Target, the bacterial large ribosomal subunit protein uL24: MKLHKNDTIKVLSGDDKGRTGKVTRLYPKENKVLVDGLNTYKKHLKNQSDQDSGGVVTLSRPLHVSKLQLICPQCHKPTRVTYSGTGSSKVRLCSKCHKPLTITTPKKTKK

Starting binder, a nanobody (VHH): EVQLVESGGGLVQPGGSLTLSCAASGSSFSKYFMAWYRQAPGKKRELVAGINIYVSTAYMDSVKGRFTISRDNAKNSVYLQMNSLRAEDTAVYYCAAADASILYYSYWGQGTLVTVSS

Co-folded model of the target and the binder:
Amino acid sequence: MKLHKNDTIKVLSGDDKGRTGKVTRLYPKENKVLVDGLNTYKKHLKNQSDQDSGGVVTLSRPLHVSKLQLICPQCHKPTRVTYSGTGSSKVRLCSKCHKPLTITTPKKTKK
Amino acid sequence: EVQLVESGGGLVQPGGSLTLSCAASGSSFSKYFMAWYRQAPGKKRELVAGINIYVSTAYMDSVKGRFTISRDNAKNSVYLQMNSLRAEDTAVYYCAAADASILYYSYWGQGTLVTVSS
């Protein structure tokens, strides 16, 4: 899956168009990701007795990745994923600035 | 048959914390919307927090920022972390489960009492 947990995405279509959010869970088999506060629905459960208060809650469902665009953490622009390297050393790169799409705090820096 | 058993209730001072647990037996826990409800004396039972099968969460306004619902599908358990407790949080807390396709809760626990008093 091209998207990873903690990526920032922008929604391209539908009710959330133009909104951004952080990926919290991946659903690779379905090509979907969960972003809190996006792709929301209201859940209304009926009262089962006179002592129950009615209620409505707002929850999220996963969004299909085809509706999403990754925001590069380095150049801050909407981008596509490209790759550098092969096999296990494959790294996701921004198609615009060509820098890595995964931000980590480096333990070592080359001088 | 599905049983829900709450635990973790007790007496706590205002500003204190408690963690409630709800253990489910005999079912496919991962398929249920799970919720915590509470009922204070003389009041209707009200939704406190809910969590869907995708781990998206929702809270009543008065507990947002203080309470955190979570689930562990491997242990068939749902939890409610309650911080910064207030006297108004005193109630019997119930765990409830609903199939995602059903408009009502199919299963309820017997409740656990939380008392917030100085």

The site centres on the target strands carrying Y41 to L45 and G55 to S60, and the polar loop between them, with R25, Y27, L34, R61 and P62 alongside. Numbering is sequential along each chain and follows no antibody scheme. All structures and binding effects here are computed, and none is an experimental measurement. Each trial alters the best binder so far, called the template.

## Trial 1: position 105

In CDR3, Y105 rests against target L45, and its backbone hydrogen-bonds to target Q48. What does Y to N at position 105 do?

Prediction: Computed binding goes up, and N105 enters the template. It only grazes those two residues, while binder L47 gains contact with target L45. Removing the bulky ring may let the surfaces settle together.

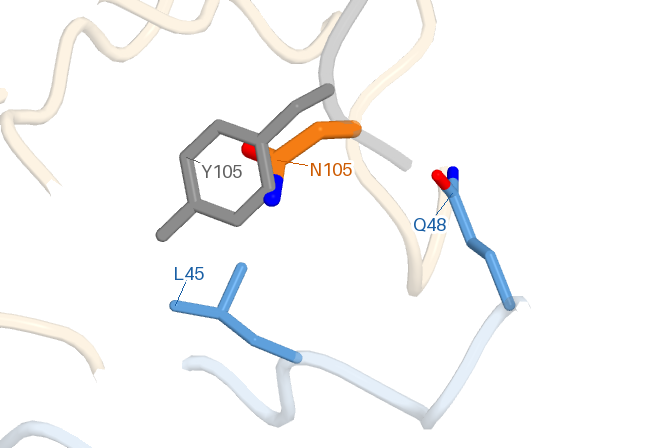
Y to N at position 105, with the old side chain gray, the new one orange, and target L45 and Q48 blue. In every panel, a dashed line is a polar contact in that particular model; the text goes by what most predictions agree on, which may be fewer bonds.

## Trial 2: positions 54 and 103

Binder Y54, in CDR2, touches target R61 and P62 and hydrogen-bonds through its backbone to target Y27. CDR3's L103 pairs backbones with target K46. What follows from Y to I at position 54 with L to K at position 103?

Prediction: The variant is far less likely to bind, by the model, and is dropped. No reliable pose emerges, and the two mutations' effects cannot be separated.

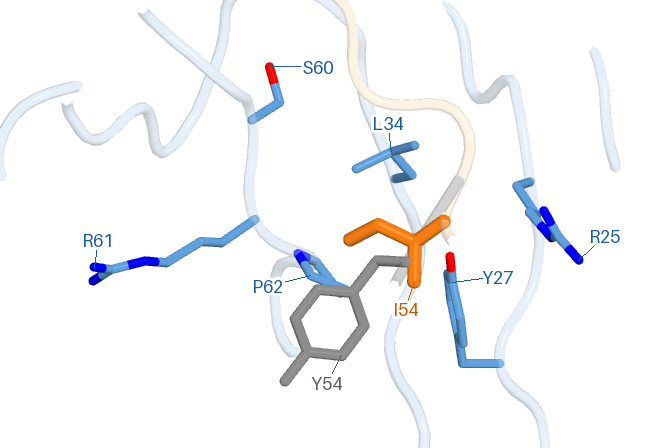
Y to I at position 54, near target Y27, R61 and P62.

## Trial 3: positions 33 and 98

CDR1's F33 lies against target K43, L45, V57 and L59, while CDR3's A98 skims that lysine. How does F to E at position 33 fare with A to K at position 98?

Prediction: Predicted binding is much weaker, with no dependable pose, so the template stands. A charge among hydrophobic side chains could be costly, as could a lysine beside target K43.

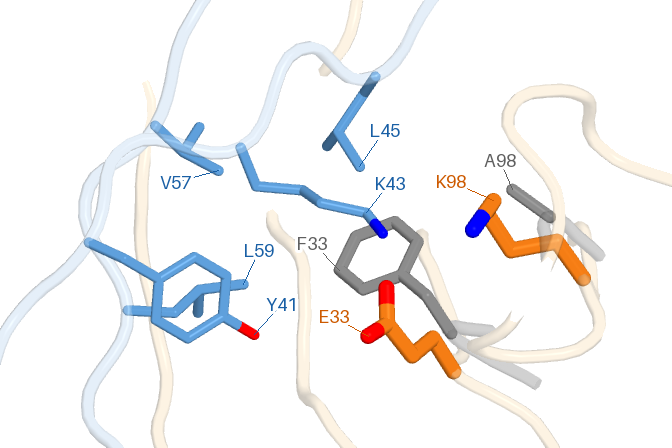
F to E at position 33 and A to K at position 98, with target K43, L45, V57 and L59.

## Trial 4: position 54

Binder Y54 meets target R61 and P62, with a backbone hydrogen bond to target Y27. Does Y to F at position 54 matter?

Prediction: Computed binding hardly moves, and Y54 stays. Phenylalanine keeps these contacts and also leans on target Y27, though binder S56 leaves target L34. The hydroxyl appears dispensable.

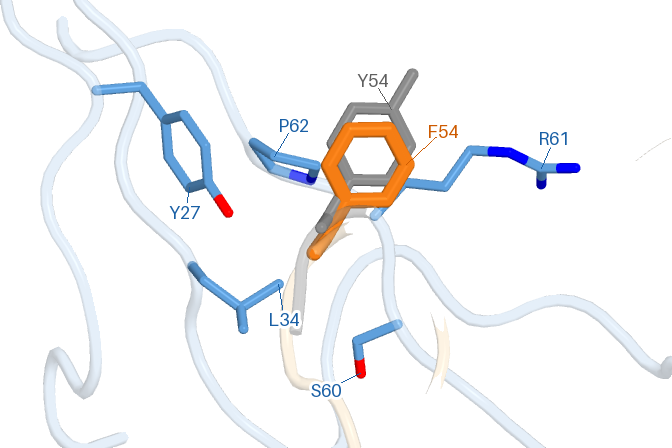
Y to F at position 54, beside target Y27, R61 and P62.

## Trial 5: position 105

Binder N105 lightly brushes target L45 and Q48. What happens with N to L at position 105?

Prediction: Predicted binding is about the same, so N105 remains. Leucine settles against target L45, but hydrophobic contact here seems to offer no net gain.

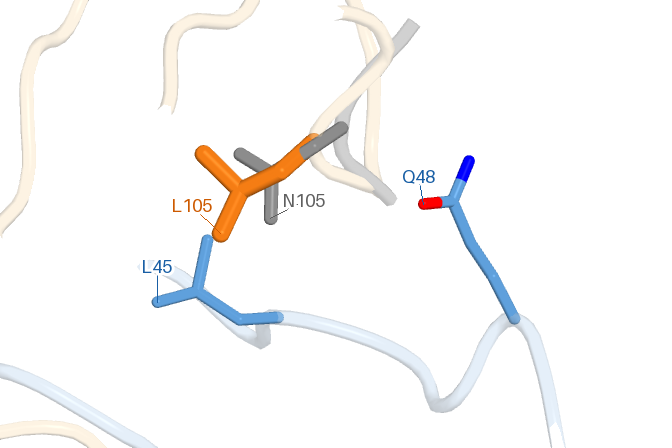
N to L at position 105, with target L45 and Q48.

## Trial 6: positions 33 and 104

Binder F33 spans target K43, L45, V57 and L59, and CDR3's Y104 touches target Q48. What comes of F to L at position 33 plus Y to F at position 104?

Prediction: The pair is predicted to weaken binding and is not kept. Binder L33 reaches only target K43 and L45, while binder F104 meets target K46 and Q48. Leucine's shorter reach is a plausible cause, though neither mutation is tested alone.

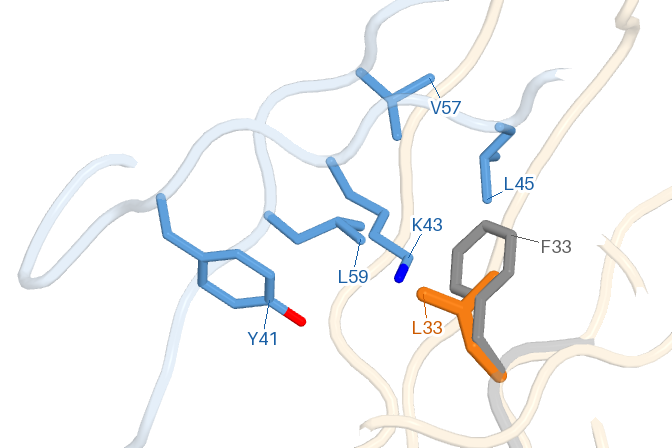
F to L at position 33, with target K43, L45, V57 and L59.

## Trial 7: positions 98 and 102

In CDR3, A98 scarcely reaches target K43, while the backbone of I102 hydrogen-bonds to it. What do A to Q at position 98 and I to S at position 102 do together?

Prediction: Predicted binding is stronger, and both mutations join the template. Binder Q98 hydrogen-bonds to target K43, binder S102 has no lasting contact, and binder L47 leaves target V57. Glutamine's amide may suit the lysine, but the credit belongs to the pair.

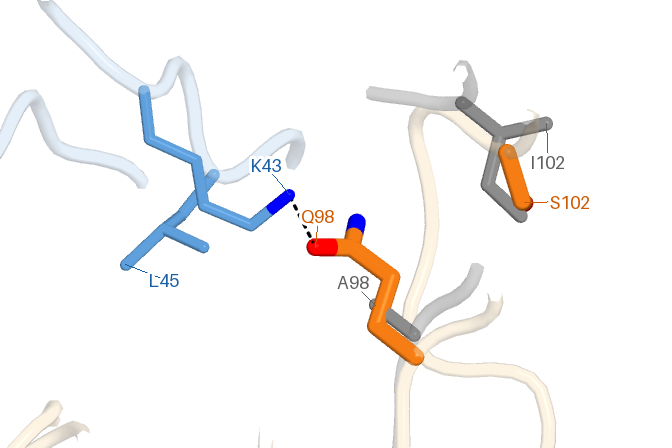
A to Q at position 98 and I to S at position 102, near target K43 and L45.

## Trial 8: position 58

CDR2's A58 sits against target V57. How does A to G at position 58 affect binding?

Prediction: The variant is expected to be a stronger binder and becomes the template. G58 only skims target V57, T58 and L59, but framework K44 and R45 gain contacts with target S53, and framework L47 with target G55. Losing the methyl group may let the framework sit closer.

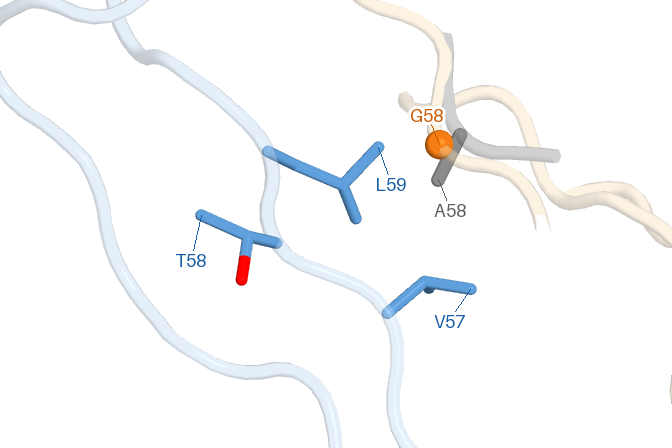
A to G at position 58, beside target V57, T58 and L59.

## Trial 9: position 50

CDR2's G50 has only marginal contact with target L59. What is the effect of G to F at position 50?

Prediction: Computed binding goes down sharply, and G50 stays. The ring contacts target K43, L45, V57 and L59, but binder F33 loses both leucines and binder K44 loses target S53. The new ring probably competes with binder F33 for space.

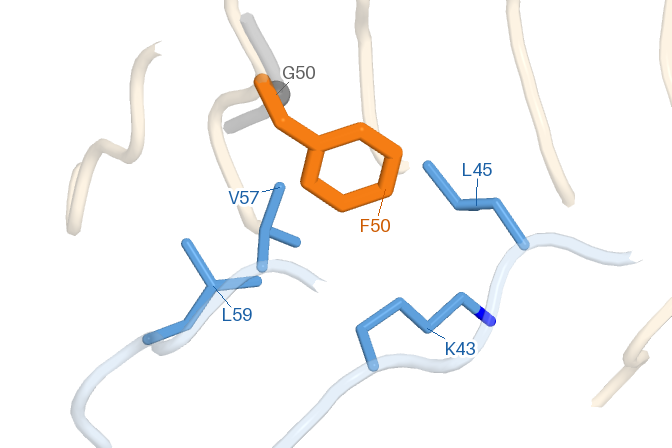
G to F at position 50, with target K43, L45, V57 and L59.

## Trial 10: position 52

CDR2's N52 hydrogen-bonds to target Y41 and the backbone of target S60. What does N to L at position 52 bring?

Prediction: Predicted binding is far weaker, with no credible pose, and the template is unchanged. Leucine is similar in size, so its side chain's inability to hydrogen-bond is the likely cause.

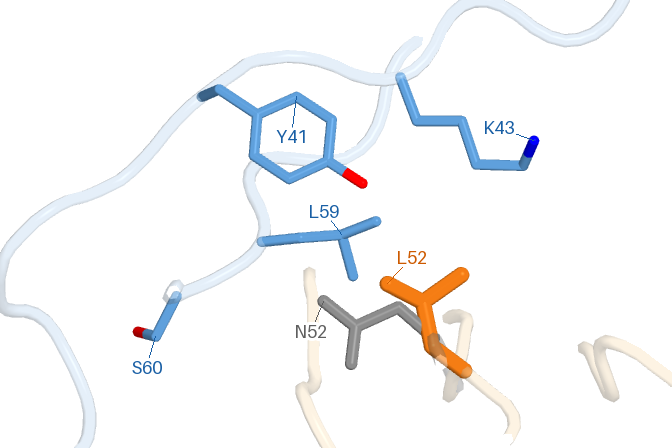
N to L at position 52, near target Y41 and S60.

## Trial 11: position 104

Binder Y104 now lies along target K46, N47 and Q48. How does Y to R at position 104 compare?

Prediction: Computed binding is roughly level, and Y104 is retained. Arginine touches only target Q48, to which framework W108 loses its hydrogen bond. The contacts do not explain why these losses are tolerated.

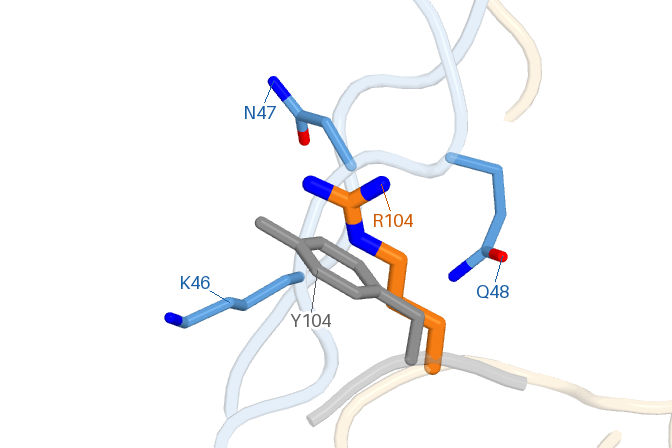
Y to R at position 104, with target K46, N47 and Q48.

## Trial 12: position 56

CDR2's S56 nestles against target L34, L59 and S60, hydrogen-bonding to the last one's backbone. What follows from S to N at position 56?

Prediction: The variant is less likely to bind, by the model, and is set aside. Asparagine keeps that bond and adds one to target D36, but loses target L59, which binder N52 now touches. The larger side chain may fit less well despite the extra bond.

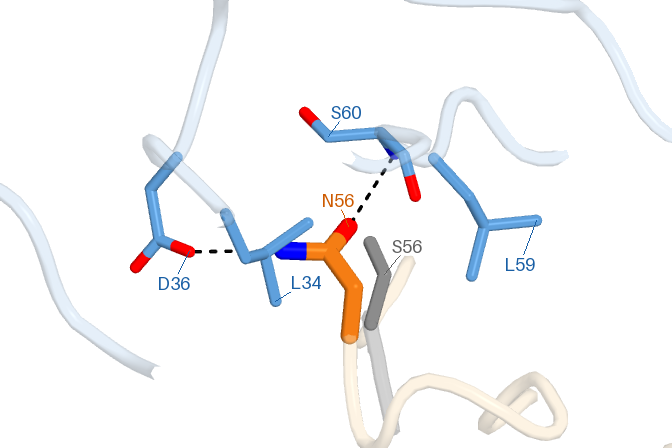
S to N at position 56, among target L34, D36, L59 and S60.

## Trial 13: positions 52 and 105

Binder N52 bridges target Y41 and S60, and binder N105 now hydrogen-bonds to target Q48. What about N to D at position 52 with N to Y at position 105?

Prediction: Computed binding goes down steeply, and neither mutation is kept. Binder D52 bonds only to target Y41, binder Y105 rests on target L45, and framework contacts with target Q48 and G55 are lost. Aspartate lacks the donor that the target S60 backbone probably needs, though the restored tyrosine may also contribute.

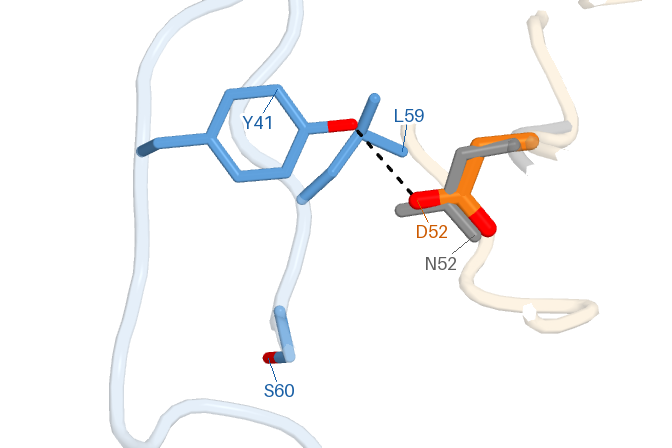
N to D at position 52, with target Y41, L59 and S60.

## Trial 14: position 52

The amide of binder N52 links target Y41 and S60. How does N to Y at position 52 fare?

Prediction: This is expected to be a much weaker binder, so N52 stays. No trustworthy pose is found. Tyrosine is presumably too long to reproduce the amide's hydrogen bonds.

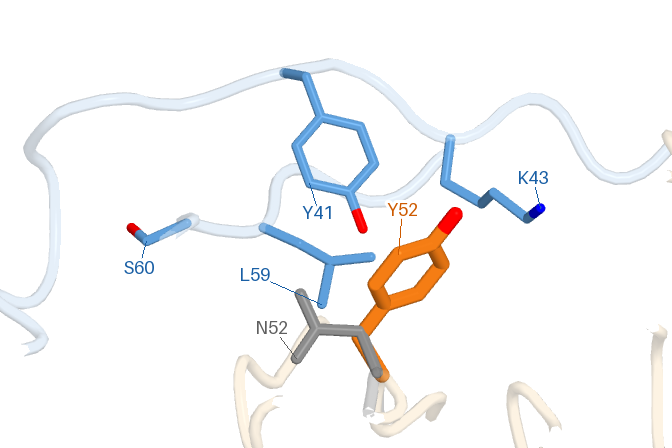
N to Y at position 52, laid onto the template's pose near target Y41 and S60.

## Trial 15: positions 52 and 103

Binder N52 bonds to target Y41 and S60, while binder L103 now just grazes target K46. What results from N to G at position 52 with L to W at position 103?

Prediction: The pair is predicted to weaken binding greatly and is discarded. Binder W103 leans on target K46, but binder G52 holds no stable contact, and some framework contacts with target S53 and G55 disappear. The missing amide is the likelier cause, given the other position 52 variants.

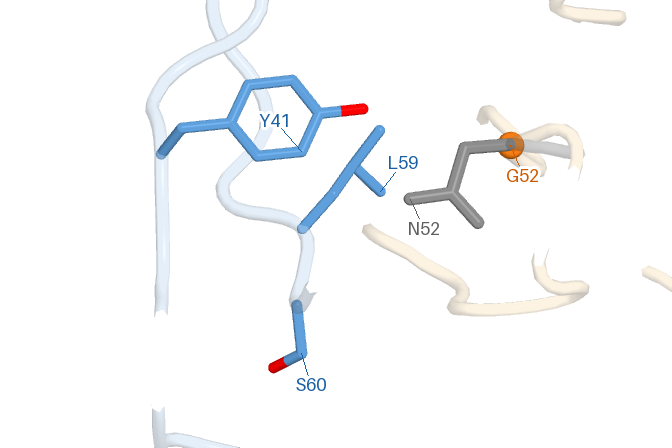
N to G at position 52, with target Y41, L59 and S60.

## Trial 16: position 59

CDR2's Y59 makes glancing contact with target V57. What does Y to F at position 59 do?

Prediction: Predicted binding is essentially unchanged, and the template keeps tyrosine. Phenylalanine makes the same faint contact, suggesting that the hydroxyl adds little.

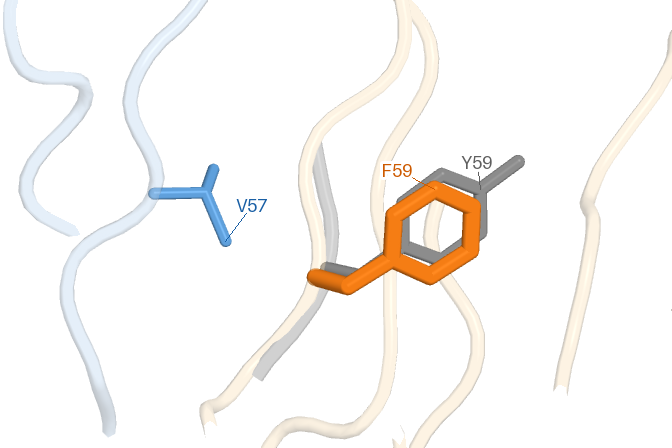
Y to F at position 59, beside target V57.

## Trial 17: positions 59 and 104

Binder Y59 brushes target V57, and binder Y104 covers target K46, N47 and Q48. What if Y to F at position 59 accompanies Y to M at position 104?

Prediction: Computed binding stays about level, and neither mutation is adopted. Binder F59 still brushes target V57, while binder M104 touches only target Q48. Position 104 apparently needs no ring.

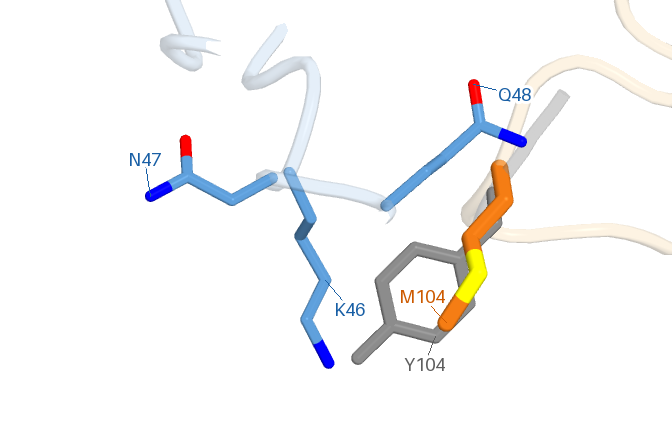
Y to M at position 104, with target K46, N47 and Q48.

## Trial 18: position 105

Binder N105 hydrogen-bonds to target Q48 through both backbone and side chain. What happens with N to D at position 105?

Prediction: The variant is about as likely to bind, by the model, and the template stands. Aspartate finds no steady partner, and binder Y104 loses target K46, N47 and Q48. These loop contacts may contribute little.

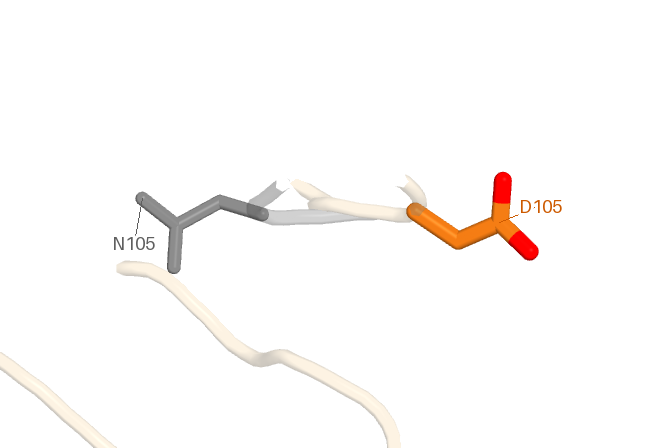
N to D at position 105, with the template laid onto the new pose and no target residue close enough to draw.

## What the predictions favor

The best design overall is the template from trial 8: EVQLVESGGGLVQPGGSLTLSCAASGSSFSKYFMAWYRQAPGKKRELVAGINIYVSTGYMDSVKGRFTISRDNAKNSVYLQMNSLRAEDTAVYYCAAQDASSLYNSYWGQGTLVTVSS

It carries A to G at position 58, A to Q at position 98, I to S at position 102 and Y to N at position 105. Its predicted binding is much stronger than the starting binder's, with moderate confidence in the modelled interface.

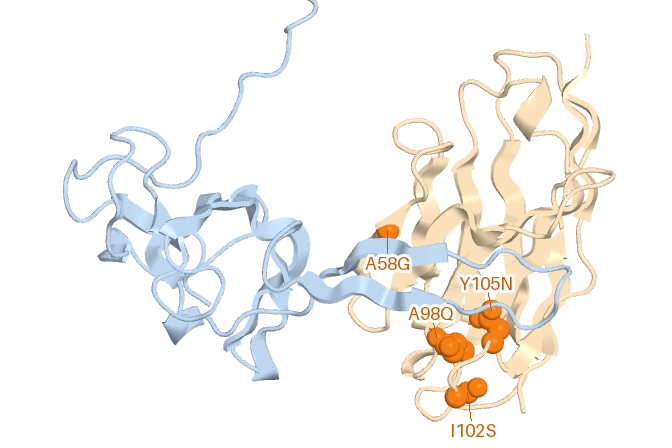
The whole final complex, with the target pale blue, the binder pale orange and side chains that differ from the start as orange spheres.

The predictions favor an interface built around binder N52, whose amide bonds to target Y41 and S60, and probably an aromatic ring at position 33 over target K43, L45 and L59. They prefer small binder residues nearby (G50, S56 and G58), and Q98, facing target K43, together with S102. Framework K44 and R45 meet the target loop from Q51 to S53, including a salt bridge between binder R45 and target D52, though no trial varies them.

Binder positions 54 and 59 accept tyrosine or phenylalanine, 104 accepts tyrosine, arginine or methionine, and 105 accepts asparagine, leucine or aspartate. The models argue against replacing N52, adding bulk at 50 or 56, or restoring tyrosine at 105. On the evidence of paired mutations only, they also discourage shrinking or charging position 33, isoleucine at 54, and lysine at 98 or 103.